# Mutating an antibody Fv against Immunity protein 53

The target was Immunity protein 53 from Actinomycetes, possibly a single domain of it.

Target sequence: MNAESITELLRAVGIPNGIVSIGVEADNTWCLLRDSDGDGWEVFWREQGNRYDWARFTSETVACHYLFGRLTWSQVVRGVVGVLEQGERGVVDEAVRRQG

Starting heavy and light chains, each numbered sequentially: VH: QVQLVQSGAEVKKPGASVKVSCKASGYTFTNDVIHWVRQAPGQGLEWMGWIIIFNGKTNYTQMFQGRVTMTRDTSISTAYMEVSRLRSDDTAVYYCARENLFPFFHFHLNVWGKGTTVTVSS VL: QSALTQPPSASGSPGQSVTISCTGTSSDDGILLFVSWYQQHPGKAPKLMIYEVSKRPSGVPDRFSGSKSGNTASLTVSGLQAEDEADYYCSSYVGGGGPVFGGGTKLTVL

All structures and binding effects described here came from computation rather than measurement.

## Heavy Phe104Trp

The heavy Phe104Trp variant was predicted to be a weaker binder than the template, the best design so far and here the starting Fv. In CDR-H3, the phenylalanine had rested against the target's helical Trp73, Ser74, Val77 and Arg78. The larger indole may have fitted poorly, but the variant could not be placed reliably.

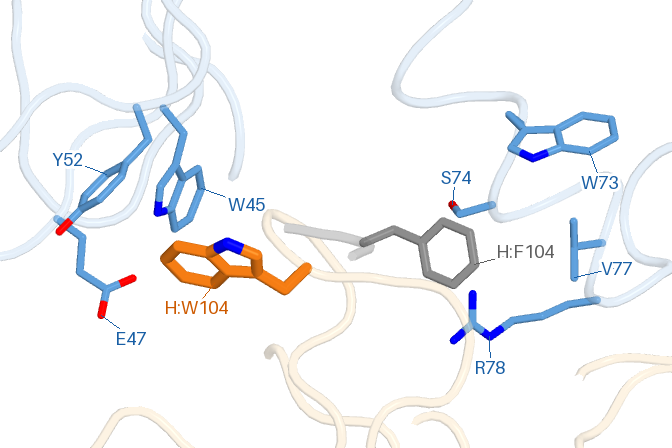
Heavy Phe104Trp near target Trp73, Ser74, Val77 and Arg78, with the old side chain gray, the new one orange and target residues blue. Here and below, any dashes link polar atoms that lie close in one sampled model; only those that persist from model to model count as bonds in the text.

## Heavy Phe105Val

Heavy Phe105Val was dropped, as it was predicted to bind worse. This CDR-H3 ring had only grazed target Asp53 and Arg70, and the variant's position was uncertain, so the contacts did not explain the loss.

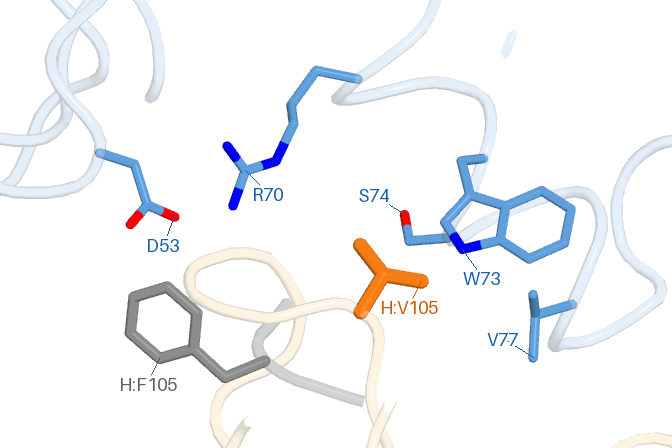
Heavy Phe105Val, laid onto the earlier pose, near target Asp53 and Arg70.

## Heavy Asn31Phe, Leu101Tyr, Phe102Val and Phe104Gln

With heavy Asn31Phe, Leu101Tyr, Phe102Val and Phe104Gln, modelled binding fell. In a shifted pose, heavy Phe31 in CDR-H1 covered target Pro16, Gly18 and Ile19, and heavy Tyr101 hydrogen-bonded to target Gln75 and the Gly14 backbone. However, heavy 102 left the hydrophobic patch of target Ile15, Pro16, Ile19 and Leu71, and heavy 104 left the helix for target Trp30 and Trp45. Losing these aromatic contacts may have outweighed the gains.

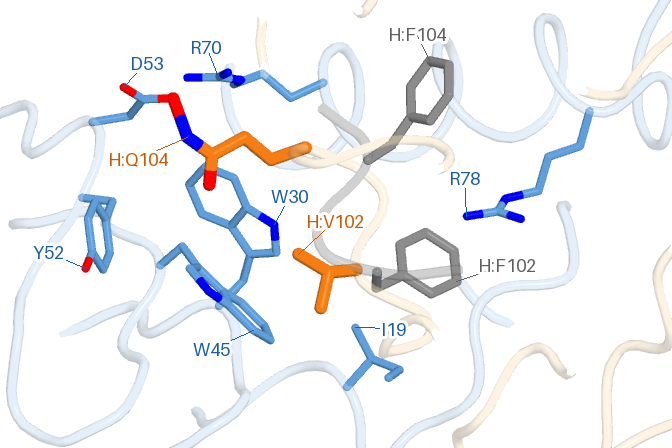
Heavy Phe102Val and Phe104Gln near target Ile19, Trp30 and Trp45.

## Heavy Lys57Gly, Glu99Tyr and Leu101Phe

The predicted effect of heavy Lys57Gly, Glu99Tyr and Leu101Phe on binding was strongly negative. In the template, heavy Lys57 in CDR-H2 touched target Val80, while heavy Glu99 and Leu101 in CDR-H3 held target Arg78 by a salt bridge and a backbone hydrogen bond, respectively. No dependable pose emerged, but tyrosine could not have supplied the glutamate's charge.

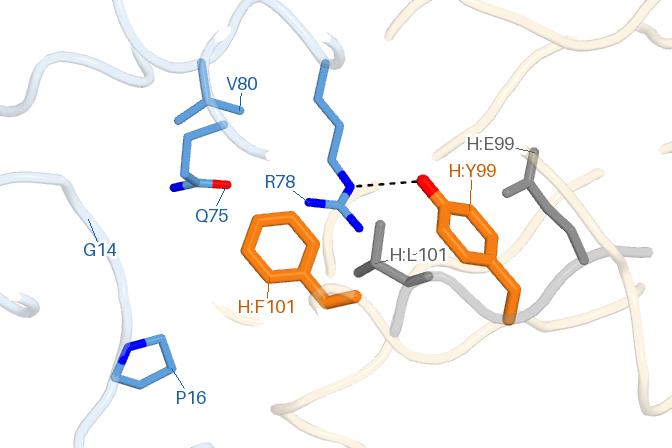
Heavy Leu101Phe and Glu99Tyr near target Gln75 and Arg78.

## Heavy Glu99Gly, Leu101Phe and Pro103Thr, with light Tyr93Leu

Computed binding after heavy Glu99Gly, Leu101Phe and Pro103Thr with light Tyr93Leu was far worse than the template's. Heavy Pro103 had lain against target Trp30 and Trp45, and light Tyr93 in CDR-L3 against target Val77. The new arrangement was uncertain. Removal of the salt bridge was again a suspect, although both designs lacking it also carried heavy Leu101Phe.

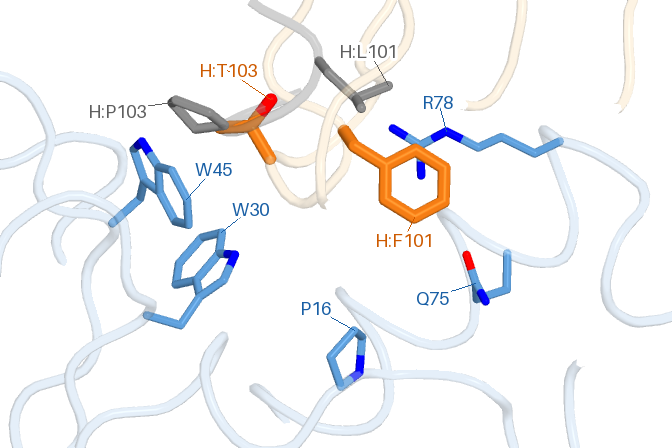
Heavy Leu101Phe and Pro103Thr near target Trp30, Trp45 and Arg78.

## Heavy Phe104Pro

Set against the template, heavy Phe104Pro gave a weaker predicted binder. The proline met target Trp30, Trp45 and Asp53 instead of the helix, and heavy His106 lost its hydrogen bond to target Trp73. Proline stacks well on aromatic rings, but here that apparently did not repay the losses.

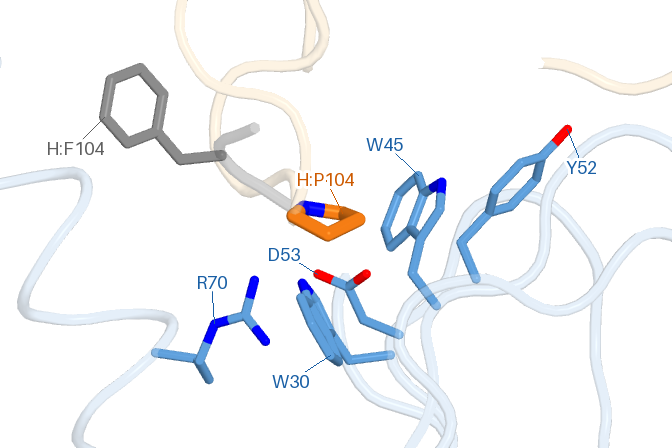
Heavy Phe104Pro near target Trp30, Trp45 and Asp53, with the old binder laid onto the new pose.

## Heavy Val33Glu, Leu101Glu, Pro103Met and Phe104Met

The variant with heavy Val33Glu, Leu101Glu, Pro103Met and Phe104Met was set aside for poorer predicted binding. It put acids at two positions touching target Arg78, one only faintly, and replaced two rings with flexible chains. Offering the arginine more negative charge was not enough, and without a trustworthy pose the cause remained open.

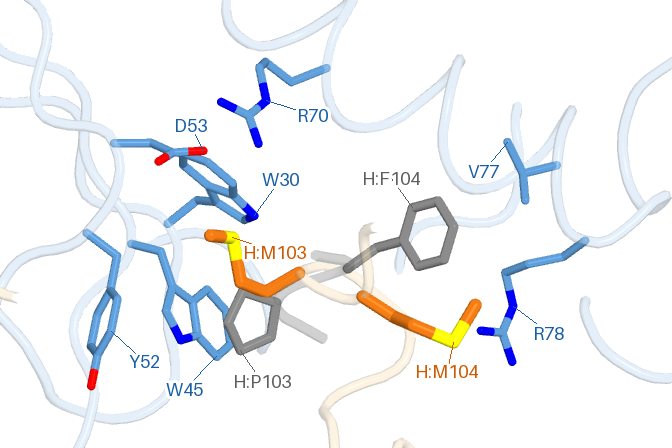
Heavy Pro103Met and Phe104Met near target Trp30, Trp45 and Arg78.

## Heavy Asn31Tyr, Lys57Ile, Leu101Met and Phe104Pro

With heavy Asn31Tyr, Lys57Ile, Leu101Met and Phe104Pro, modelled binding rose, and this design became the template. Heavy Tyr31 covered target Pro16, Gly18 and Ile19, a surface the asparagine had only skimmed, while heavy Ile57 kept little contact with target Val80. Heavy Met101 moved from target Arg78 to Gln75, with a backbone hydrogen bond, and heavy Pro104 again met target Trp30, Trp45 and Asp53.

In the shifted pose, heavy Phe54 reached target Pro16, heavy Asn100 made a backbone hydrogen bond to target Arg78, and light Glu52 no longer sat near the like-charged target Asp53. Since the proline alone had been unfavorable, the gain seemed to require one or more of its companions.

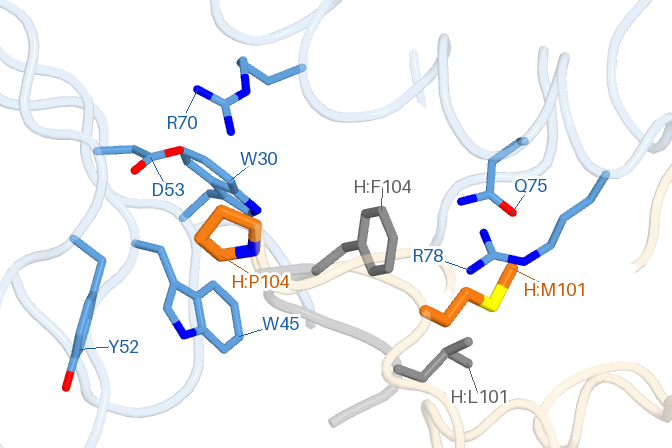
Heavy Phe104Pro and Leu101Met near target Trp30, Trp45, Gln75 and Arg78.

## Heavy Phe54Met, with light Ser27Asp and Asp28Leu

The computed effect of heavy Phe54Met with light Ser27Asp and Asp28Leu was negative. The methionine in CDR-H2 still touched target Pro16, and neither CDR-L1 position engaged the target before or after. The pose moved, perhaps at a cost, separating heavy Tyr31 from target Gly18 and heavy Phe107 from target Trp73.

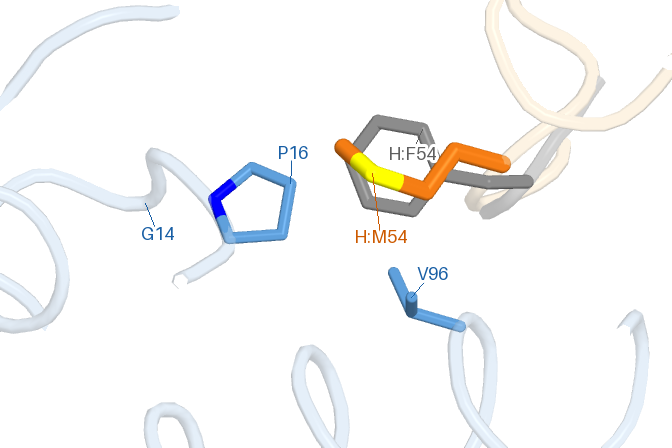
Heavy Phe54Met near target Gly14 and Pro16, with the old binder laid onto the new pose.

## Heavy Tyr31Phe and Phe105Leu, with light Gly97Glu

Predicted binding after heavy Tyr31Phe and Phe105Leu with light Gly97Glu was far below the template's. Heavy Phe31 kept the tyrosine's contacts, but heavy Leu105 lost target Tyr52, and light Glu97 lost the glycine's faint contact with target Val77 and Arg78. Backbone hydrogen bonds from heavy Asn100 to target Arg78 and heavy Phe102 to target Trp30 also vanished, suggesting that CDR-H3 had been unseated.

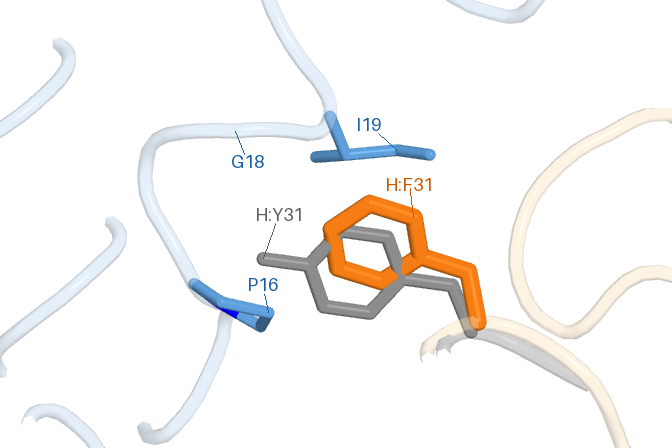
Heavy Tyr31Phe near target Pro16, Gly18 and Ile19, with the old binder laid onto the new pose.

## Heavy Phe107Leu, with light Tyr93Trp and Gly96Tyr

The variant with heavy Phe107Leu and light Tyr93Trp and Gly96Tyr was predicted to be about equivalent to the template, which was retained. Heavy Leu107 kept target Trp73 and Val77 but lost Ser74 and Arg78. Light Trp93 still met target Val77, and light Tyr96 found no lasting partner. New contacts from heavy Pro103 to target Trp30 and Arg70 may have offset the losses.

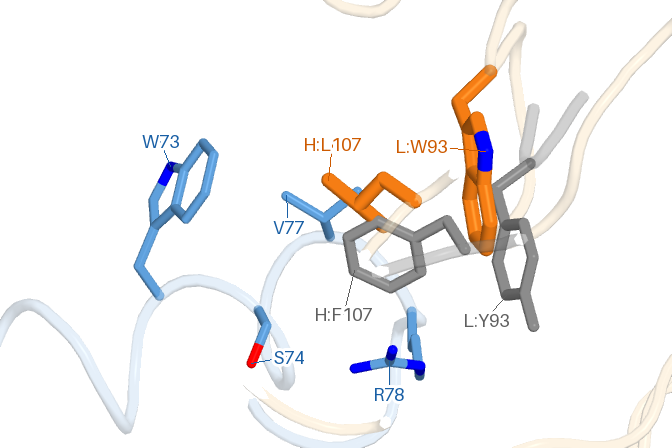
Heavy Phe107Leu and light Tyr93Trp near target Trp73, Ser74, Val77 and Arg78.

## Heavy Pro104Phe

Heavy Pro104Phe was discarded, being predicted to bind far worse. The restored phenylalanine gave up target Trp30 and Trp45 without regaining the helix, and merely brushed target Asp53. Heavy Phe105 also left target Tyr52. The preferred residue at heavy 104 thus depended on context: phenylalanine in the starting Fv, but proline here, probably because it supported the rearranged loop.

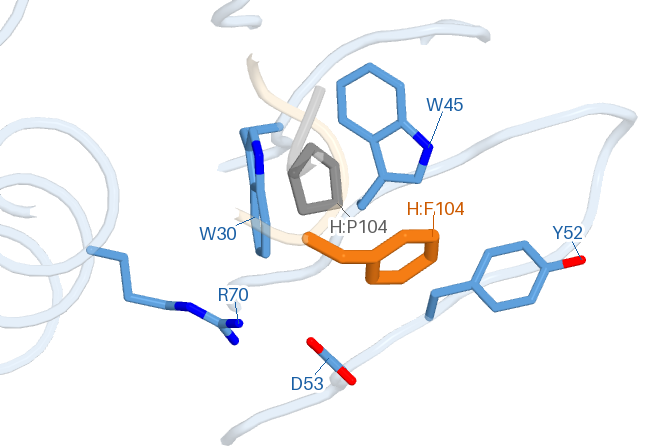
Heavy Pro104Phe near target Trp30, Trp45 and Asp53.

## Light Tyr93Ser

With light Tyr93Ser, modelled binding held roughly steady, and the template stayed. Serine lost the contact with target Val77, but heavy His106 picked up that residue as the pose adjusted. The light-chain ring appeared dispensable.

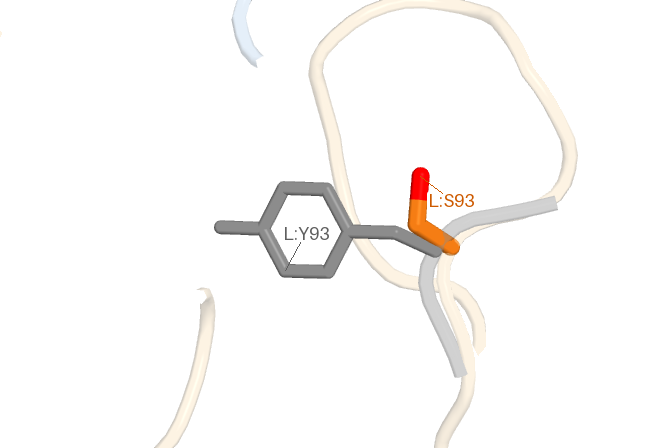
Light Tyr93Ser, with the old binder laid onto the new pose and no target residue close enough to be drawn.

## Heavy Trp50Lys

The predicted effect of heavy Trp50Lys was about neutral, and it was not adopted. The CDR-H2 tryptophan had leaned on target Arg78 and Val80, whereas lysine hydrogen-bonded to the Arg78 backbone. A polar contact seemingly compensated for the lost packing.

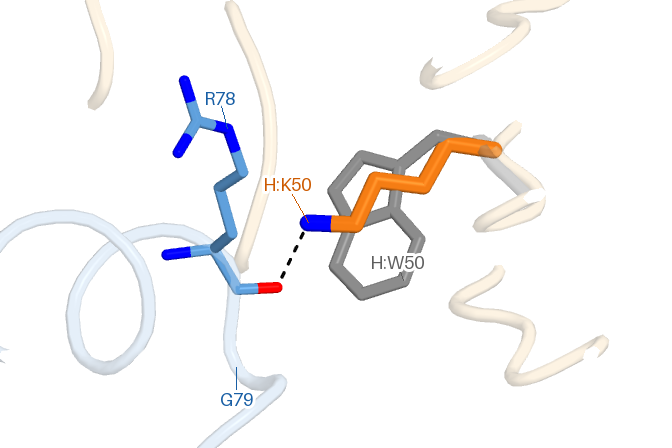
Heavy Trp50Lys near target Arg78 and Gly79, with the old binder laid onto the new pose.

## Heavy Tyr31Phe and Glu99Lys, with light Asp29Ser

Computed binding after heavy Tyr31Phe and Glu99Lys with light Asp29Ser was much worse than the template's. The variant had no credible placement, and light Asp29 had made no regular contact. Reversing the charge that paired with target Arg78 was a likely cause, though heavy Tyr31Phe had also featured in an earlier large loss.

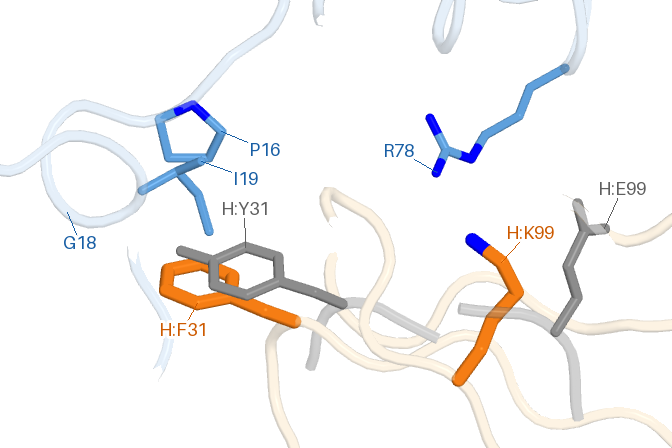
Heavy Tyr31Phe and Glu99Lys near target Pro16, Ile19 and Arg78.

## Heavy Asn100Lys

The heavy Asn100Lys variant was a stronger predicted binder and became the template. This CDR-H3 position exchanged a backbone hydrogen bond to target Arg78 for a salt bridge with Glu47, on a target strand. The new charge pair probably accounted for the gain.

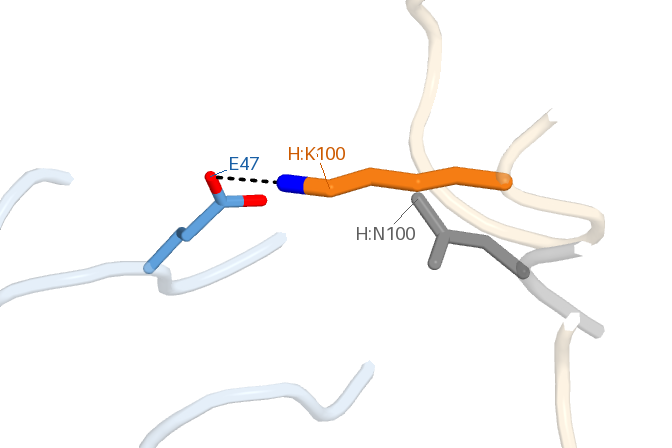
Heavy Asn100Lys near target Glu47.

## Heavy Lys100Asn, Pro103Ser and His106Glu

The variant with heavy Lys100Asn, Pro103Ser and His106Glu was kept as the new template, being predicted to bind better. The bridge to target Glu47 disappeared, and heavy Ser103 maintained the contact with target Trp45. Where histidine had only grazed the helix, heavy Glu106 hydrogen-bonded to target Ser74 and formed a second salt bridge with target Arg78. That pairing plausibly outweighed the lost bridge, although it was never tested alone.

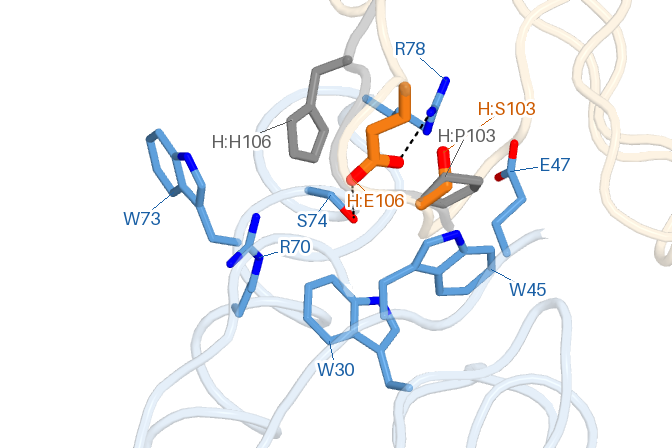
Heavy His106Glu and Pro103Ser near target Trp45, Ser74 and Arg78.

## Heavy Trp50Tyr, Phe102His and Phe105Trp, with light Tyr93Asp

With heavy Trp50Tyr, Phe102His and Phe105Trp and light Tyr93Asp, modelled binding dropped sharply. The more polar heavy His102 abandoned the hydrophobic patch for target Trp45, Tyr52 and Asp53, and heavy Trp105 moved from target Tyr52 to Arg70 and Trp73. Heavy Tyr50 and light Asp93 scarcely reached target Arg78 and Val77, respectively. Since those two positions had tolerated other mutations, the displaced CDR-H3 was the likelier cause.

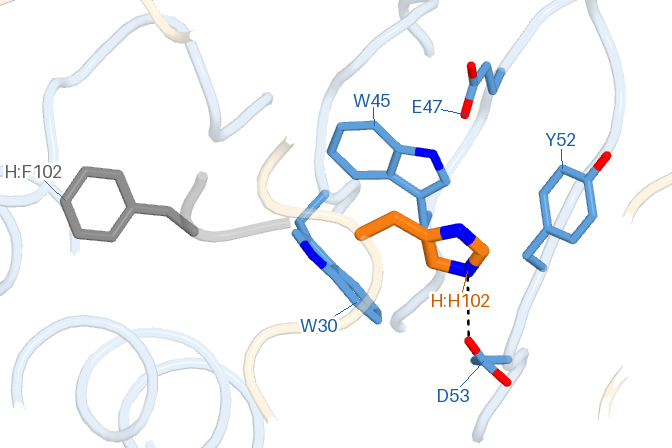
Heavy Phe102His near target Trp45, Tyr52 and Asp53, with the old binder laid onto the new pose.

## The final design

The best design carried heavy Asn31Tyr, Lys57Ile, Leu101Met, Pro103Ser, Phe104Pro and His106Glu, with the light chain unchanged. It was predicted to bind far better than the starting Fv, through a confidently modelled interface.

Final sequences: VH: QVQLVQSGAEVKKPGASVKVSCKASGYTFTYDVIHWVRQAPGQGLEWMGWIIIFNGITNYTQMFQGRVTMTRDTSISTAYMEVSRLRSDDTAVYYCARENMFSPFEFHLNVWGKGTTVTVSS VL: QSALTQPPSASGSPGQSVTISCTGTSSDDGILLFVSWYQQHPGKAPKLMIYEVSKRPSGVPDRFSGSKSGNTASLTVSGLQAEDEADYYCSSYVGGGGPVFGGGTKLTVL

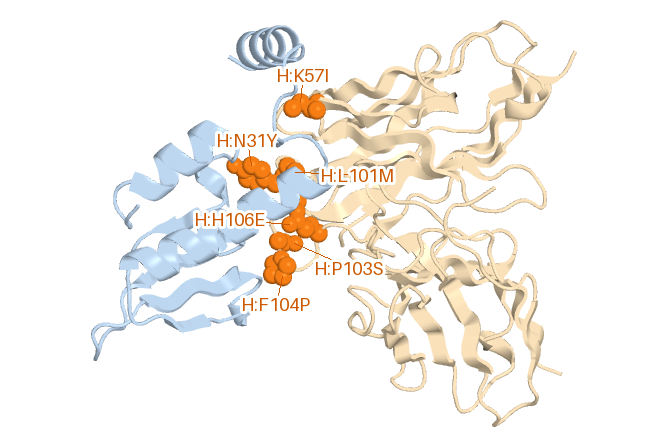
The final complex, with the target pale blue, the binder pale orange and side chains that differ from the start as orange spheres.

## What the predictions favored

The predictions favored surrounding target Arg78 with acids at heavy 99 and 106, supported by packing from heavy Met101 and Phe107. Lysine at heavy 100 offered another useful charge pair, with target Glu47, but was not essential.

They also favored rings on the nonpolar surfaces: heavy Phe102 on target Ile15, Pro16, Ile19 and Leu71, heavy Tyr31 and Phe54 around target Pro16, and heavy Phe105 on target Tyr52. Proline at heavy 104 suited target Trp30 and Trp45, but only alongside other mutations. Heavy 50 and light 93 were more forgiving.

The changes to avoid were replacing heavy Glu99, Phe102 or Phe105, and restoring phenylalanine at heavy 104 once the loop had rearranged. The evidence for heavy 99 and 102 came only from combined mutations, so their individual roles remained inferences.